# Designing a minibinder against a Paenibacillus DUF1330 domain-containing protein

Target sequence: MVWVLVTMTPNEQEPEALERYKERAKTVRDEYGAKAFRRWDAEERLVGSFPDTSIRLLQFDSEEQVKGWLEDPRYAEVVPDREKAFSSVTVTILRDLDEKAVR

Starting binder sequence: SLSAAERAEEKAEFREIISNFADYFKERLKKAGKLSDAQVDSIINSMRTAFHAKIDSLENPTEDDVDAMEDTFETTVNALAQ

Here is the predicted structure of the unmutated complex.
């Protein structure tokens, strides 16, 4: 299994684009087995920079499922709304260096 | 403040997160090899059902409520995996 960090900065001027994007994107993402685990808002940046204000942690069964989601033509159809809804979006596969105790 | 529809969406997301934690901890507990698959399913499904009912019963559930449920899953699973 793989962990995926999704970060976003909403464009508050485009609430309708956000609504169209989130429902359609979730439908495709769920068909690839996305599991929501955590969500955060970035409250205060103390040192350095972090591009985004909304943070989600997802789990997938495999890297292939993550790439399949992002490469699916149905996801490509919602990218114009994503670009309106957010000024920044990142998707990053993470490796948990400490998750070894229960396998 | 959240509308009634927004509160329902928030509860649905919290239930989804709890279900995903339940599935994650089932796999970890089964791999620990201390309990049968049926015992693991029974214990974890009971916790999931109770936590979903708790989320449904709260007028305005918060992240702190969900965090407490996640802590309970982790504590329980760690004890059973010993």
């Amino acid at each position: 299994m793989v962990w995926v960090l999704v970060t976003m900065t909403p464009n508050e001027q485009e609430p309708e684009a956000l609504e169209r994007y989130k429902e359609r994107a979730k439908t495709v993402r769920d068909e690839y087995g996305a599991k929501a685990f955590r969500r955060w808002d970035a409250e205060e940046r103390l040192v350095g920079s972090f591009p985004d204000t909304s943070i989600r942690l997802l789990q997938f069964d495999s890297e292939e499922q993550v790439k399949g989601w992002l490469e699916d033509p149905r996801y490509a159809e919602v990218v114009p709304d994503r670009e309106k809804a957010f000024s920044s979006v990142t998707v990053t596969i993470l490796r948990d260096l400490d998750e070894k105790a229960v396998r | 403040s959240l509308s009634a529809a927004e509160r329902a969406e928030e509860k649905a997301e919290f239930r989804e997160i709890i279900s995903n934690f339940a599935d994650y901890f089932k796999e970890r507990l089964k791999k620990a090899g201390k309990l049968s698959d049926a015992q693991v399913d029974s214990i974890i499904n009971s916790m999931r059902t109770a936590f979903h009912a708790k989320i449904d019963s709260l007028e305005n559930p918060t992240e702190d409520d969900v965090d407490a449920m996640e802590d309970t899953f982790e504590t329980t699973v760690n004890a059973l995996a010993q």

Every structure and binding outcome here comes from a computed prediction, not a measurement.

## Helix 1 and the target's strands

Q: Can the starting binder take Ile17→Tyr, Phe21→Val and Lys31→Tyr without a predicted loss of binding?

A: No, predicted binding drops sharply, and the starting design remains the current lead. Its Ile17 rests against the target's Ala36 and Phe37, Phe21 also meets Phe37, and Lys31 has no lasting contact. The mutant cannot be placed reliably on the target. Reshaping the side chains around Phe37 may spoil the fit, but no single replacement can be blamed.

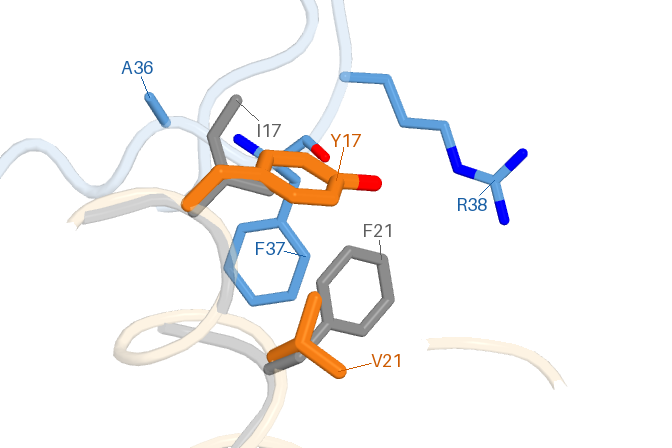
Ile17→Tyr and Phe21→Val, overlaid on the earlier pose near the target's Ala36, Phe37 and Arg38, with old side chains gray, new ones orange and target residues blue. In every panel, a dashed line is a polar contact in that particular model; some don't hold up in repeat predictions, and the text doesn't count them.

Q: In the model, does Glu10→Asn tighten or loosen the complex?

A: It tightens the modelled complex, and this mutant becomes the current lead. A salt bridge to the target's Arg39 gives way to a hydrogen bond. The binder's Glu13 and Glu63 already pair with that arginine, so a neutral amide may keep the contact while easing the crowding of negative charges.

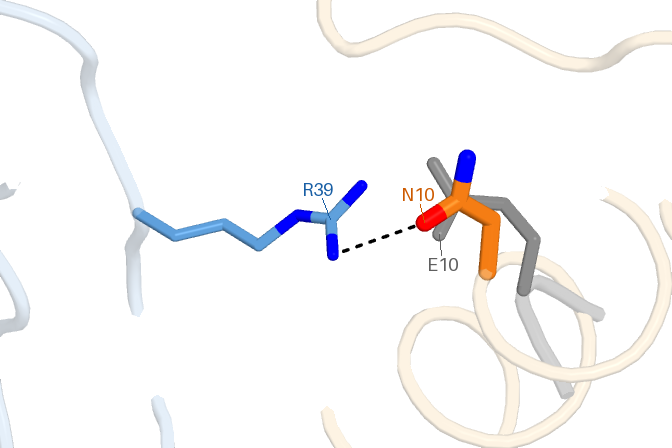
Glu10→Asn beside the target's Arg39.

Q: Is Phe21→Gln predicted to make the binder stick better?

A: Yes, predicted binding improves greatly, and Gln21 is carried forward. Phenylalanine only lies against the target's Phe37, whereas glutamine also hydrogen-bonds to its backbone, which plausibly fixes helix 1 along the strand. Elsewhere, the binder's Ile17 gains packing with the target's Arg39 and Glu70 with Arg38, while Asn20 loses touch with Phe37.

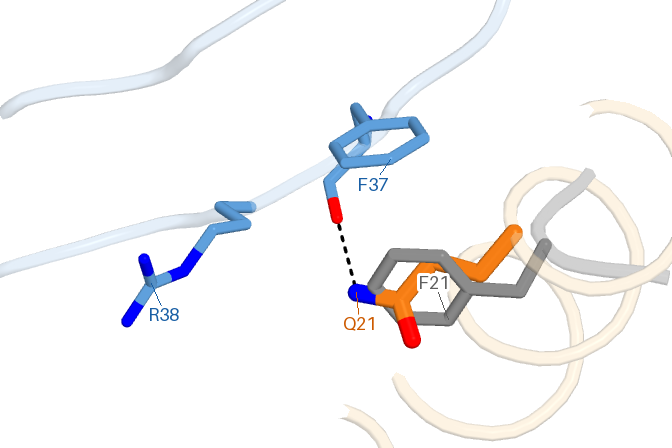
Phe21→Gln beside the target's Phe37 and Arg38.

## Helices 2 and 3

Q: With Ser46→Ala in the binder, would the modelled complex be more or less stable?

A: About equally stable, so the current lead keeps its serine. Neither side chain at this helix 2 position makes a lasting contact with the target, so the hydroxyl apparently adds little to the interface.

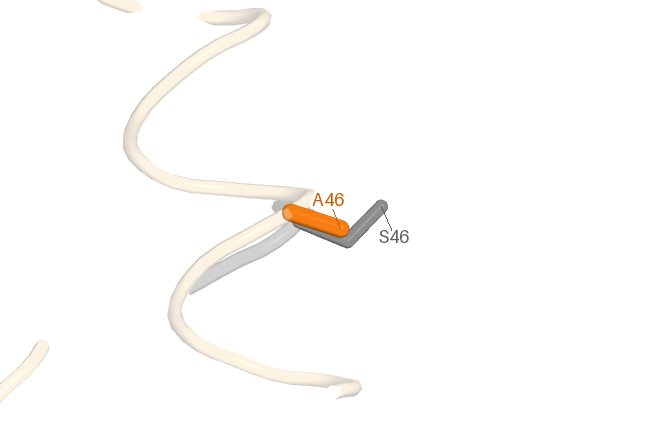
Ser46→Ala, with no target residue near enough to draw.

Q: Can Ser42→Ala go in without weakening predicted binding?

A: Yes, binding is expected to hold steady, though the replacement is not adopted. Alanine generally suits a helix better than serine, but neither engages the target from this part of helix 2.

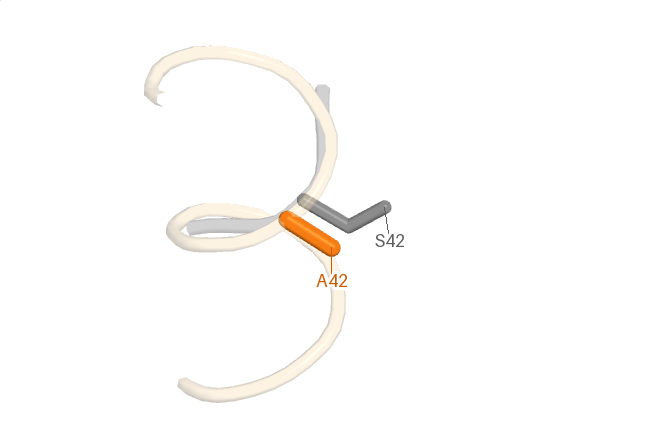
Ser42→Ala, with no target residue in range.

Q: Does Ala79→Lys tighten or loosen the modelled complex?

A: Neither; the prediction is essentially unchanged, and Ala79 stays. Like the alanine, the long, positive lysine finds no regular partner on the target from the end of helix 3.

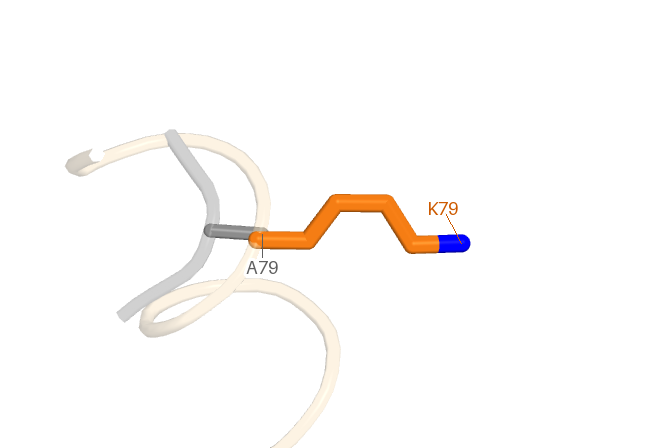
Ala79→Lys, with no target residue close enough to show.

## Charged and polar positions across the helices

Q: Are Glu16→Leu, Glu63→Gln and Glu74→Met together predicted to improve binding?

A: No, they make predicted binding far worse and are discarded. Leu16 loses the salt bridge from helix 1 to the target's Lys26. On helix 3, Gln63 offers Arg39 only a hydrogen bond in place of packing and a salt bridge, while position 74 stays uninvolved. The binder's Glu9, Asn10 and Glu13 also lose their links to the target's Lys22, Arg39 and Arg56, respectively. The combined loss of polar contacts probably explains the drop.

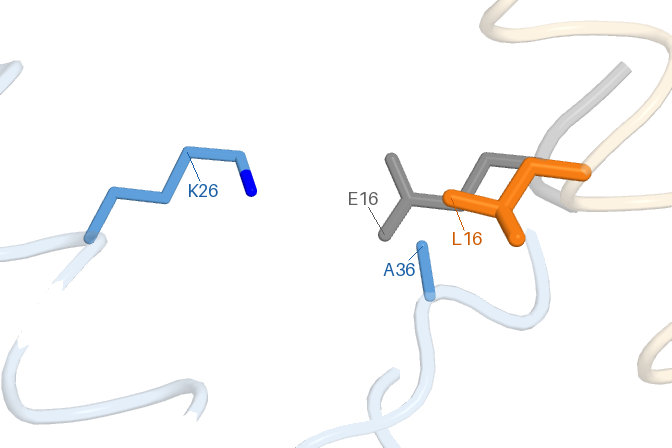
Glu16→Leu near the target's Lys26 and Ala36.

Q: Would Asn45→Asp leave the computed complex more or less stable?

A: About as stable as before, and the current lead is retained. This helix 2 residue has no persistent target contact in either form, so the added negative charge seems to go unused.

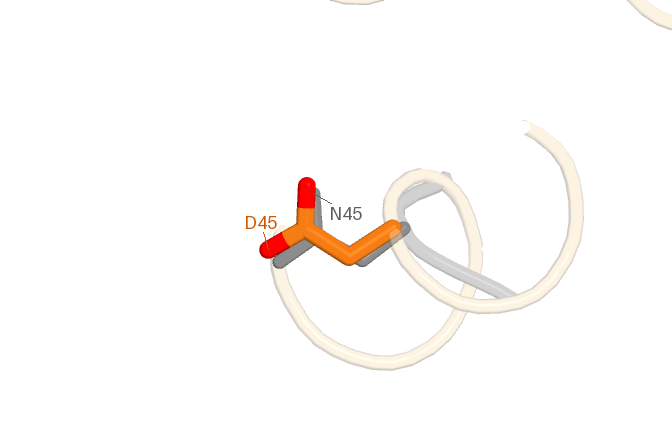
Asn45→Asp, with no target residue near enough to appear.

## Around the target's Arg38 and Arg39

Q: Can the binder accept Asn10→Trp with no predicted cost to binding?

A: No, binding is predicted to drop, so Asn10 stays. Tryptophan gives up the hydrogen bond to the target's Arg39 and merely grazes it, and the binder's Glu13 loses its salt bridge to Arg56. An indole can stack on arginine, but this site seems better suited to a small polar group.

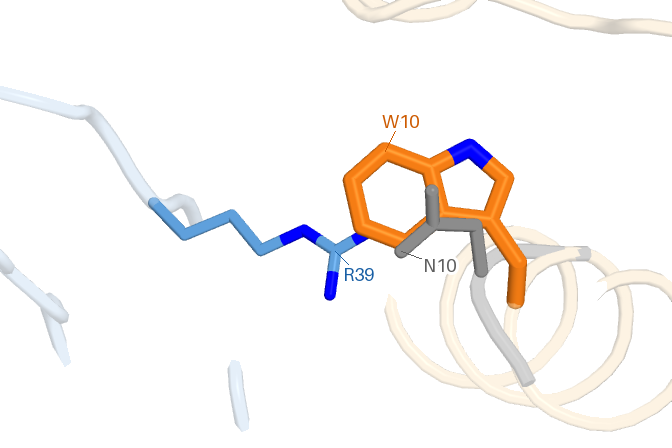
Asn10→Trp beside the target's Arg39.

Q: In the model, does Glu70→Ile tighten or loosen the complex?

A: Neither; modelled binding stays about level, and Glu70 is kept. Isoleucine loses the salt bridge to the target's Arg38 but still rests against it, and the binder's Glu16 gains contact with Ala36. The charge here appears dispensable, perhaps because the binder's Asp67 also pairs with Arg38.

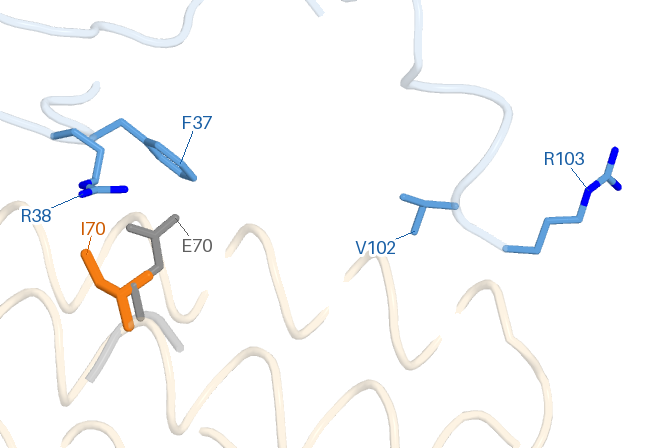
Glu70→Ile near the target's Phe37, Arg38, Val102 and Arg103.

Q: Is Gln21→Arg expected to help the binder hold the target?

A: No, predicted binding worsens, and Gln21 remains. Arginine still lies against the target's Phe37, but loses the backbone hydrogen bond and brings a positive charge near Arg38. The binder's Glu70 also loses both its packing and its salt bridge with Arg38. The missing hydrogen bond and the charge repulsion are likely causes.

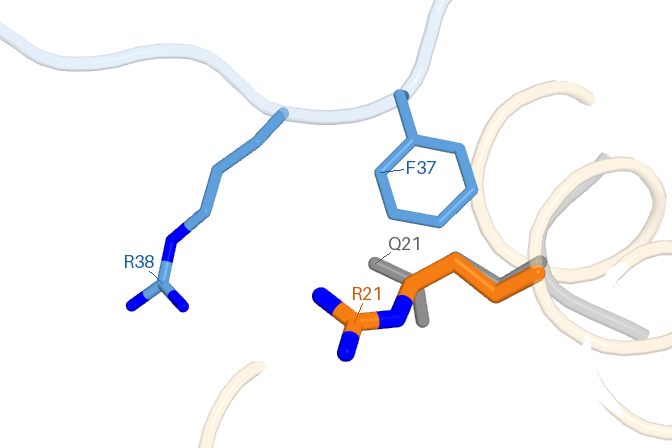
Gln21→Arg beside the target's Phe37 and Arg38.

## Helices 1 and 3 along the binding face

Q: With Glu16→Asp, Arg28→Glu and Asp67→Gly, would the modelled complex be more or less stable?

A: Less stable, so none is kept. Asp16 retains the charge but, probably being too short, misses the target's Lys26 and only brushes Ala36. Gly67 gives up the salt bridge to Arg38. Glu28 skims the target's Val102, where arginine has no lasting contact in the current lead. The binder's Asn10 also loses its hydrogen bond to Arg39, Glu13 its packing with Arg39, and Ile17 its packing with Phe37. The replacements' separate shares are unknown.

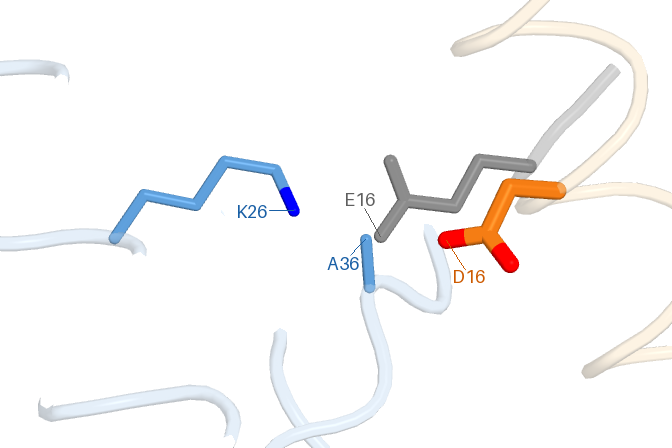
Glu16→Asp near the target's Lys26 and Ala36.

Q: Can Met47→His, Glu63→Asp and Asp64→Ala go in together without a predicted loss of binding?

A: Yes, binding is predicted to improve, and this mutant becomes the current lead. Asp63 keeps the glutamate's packing and salt bridge with the target's Arg39, while positions 47 and 64 make no regular target contact before or after. The contacts do not explain the gain, and no one replacement can take the credit.

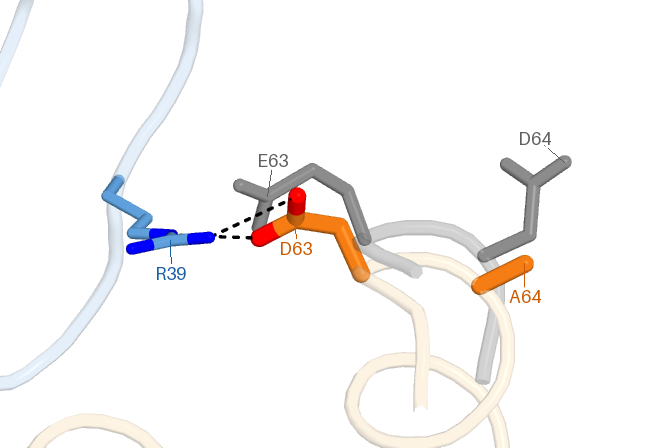
Glu63→Asp and Asp64→Ala, shown with the target's Arg39.

Q: Do Gln21→Tyr, Tyr24→Val and Asp67→Tyr tighten or loosen the modelled complex?

A: They loosen it in the model and are set aside. Tyr21 preserves the packing and backbone hydrogen bond with the target's Phe37. The smaller Val24 still meets Phe37 but no longer reaches Trp3. Tyr67 trades the Arg38 salt bridge for packing there and a hydrogen bond to the backbone of Arg39. The binder shifts, with its Asn20 gaining contact with Phe37 and its Glu70 losing hold of Arg38. Lost aromatic contact and charge pairing may both contribute.

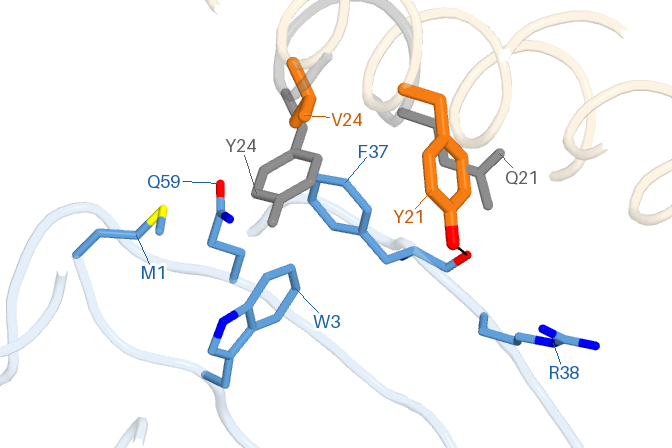
Tyr24→Val and Gln21→Tyr among the target's Met1, Trp3, Phe37, Arg38 and Gln59.

Q: Are Glu13→Val, Asp63→Gly and Asp67→Gly predicted to make the binder stick better?

A: No, predicted binding is far worse, and the current lead stands. Val13 still touches the target's Arg39 but cannot form glutamate's salt bridges to Arg39 and Arg56. Gly63 loses its hold on Arg39 and Gly67 its salt bridge to Arg38, leaving both only grazing Arg38. The binder's Phe14 also parts from Arg39. Stripping acids from this basic patch is the likely cause, and glycines may also destabilize helix 3.

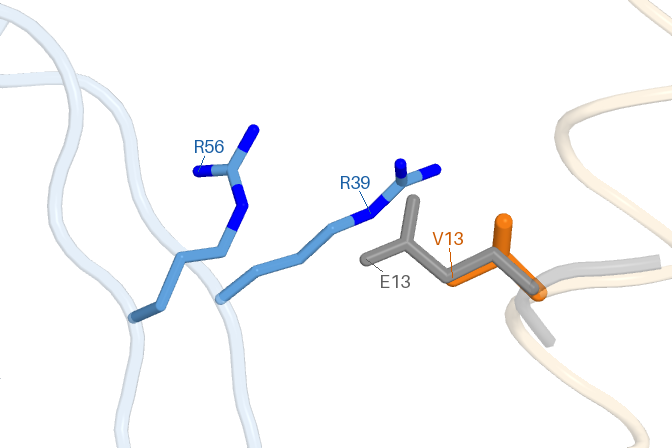
Glu13→Val beside the target's Arg39 and Arg56.

Q: Would Glu16→Gln make the computed complex more or less stable?

A: Less stable, so Glu16 stays. Glutamine has similar reach but no charge, loses the salt bridge to the target's Lys26 and makes only glancing contact with Ala36. Glutamate sits near the target's similarly charged Asp30, but this lone replacement suggests that its attraction to Lys26 outweighs that repulsion.

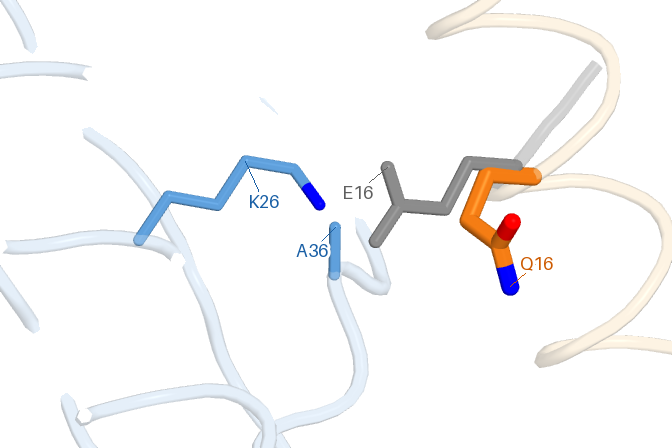
Glu16→Gln near the target's Lys26 and Ala36.

## The whole interface

The best design carries Glu10→Asn, Phe21→Gln, Met47→His, Glu63→Asp and Asp64→Ala. It is predicted to bind far better than the starting binder, with a confidently modelled interface.

Final binder sequence: SLSAAERAENKAEFREIISNQADYFKERLKKAGKLSDAQVDSIINSHRTAFHAKIDSLENPTDADVDAMEDTFETTVNALAQ

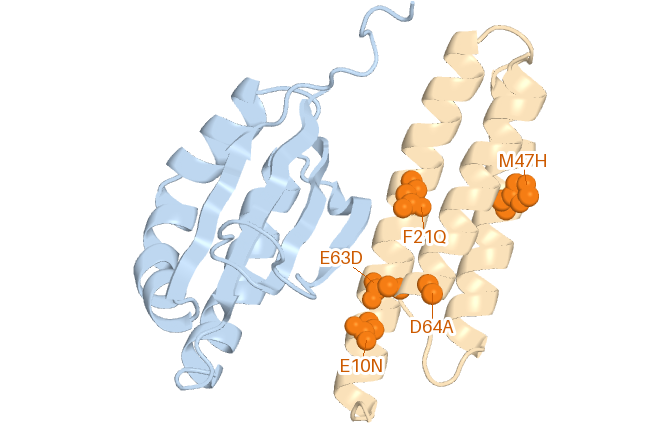
The final complex, with the target pale blue, the binder pale orange and side chains that differ from the start as orange spheres.

The predictions favor a binder that lays helix 1 along the target's Lys35 to Arg39. Ile17 and Tyr24 supply hydrophobic contact around the target's Ala36, Phe37 and Trp3, while the amides Asn20 and Gln21 hydrogen-bond to the backbone of Ala36 and Phe37. At the target's Arg39, the favored binder has a small neutral amide at position 10, packing from Phe14, and acids at 13 and 63. Further salt bridges join the binder's Glu9 to Lys22, Glu13 to Arg56, Glu16 to Lys26 and Asp67 to Arg38. Position 70 tolerates isoleucine, and the replacements tried at 42, 45, 46 and 79 matter little.

The predictions argue against tryptophan at binder position 10, arginine at 21 and losing glutamate at 16. From combined replacements only, they also caution against reshaping the side chains around the target's Phe37 or removing several of the acids that face its arginines.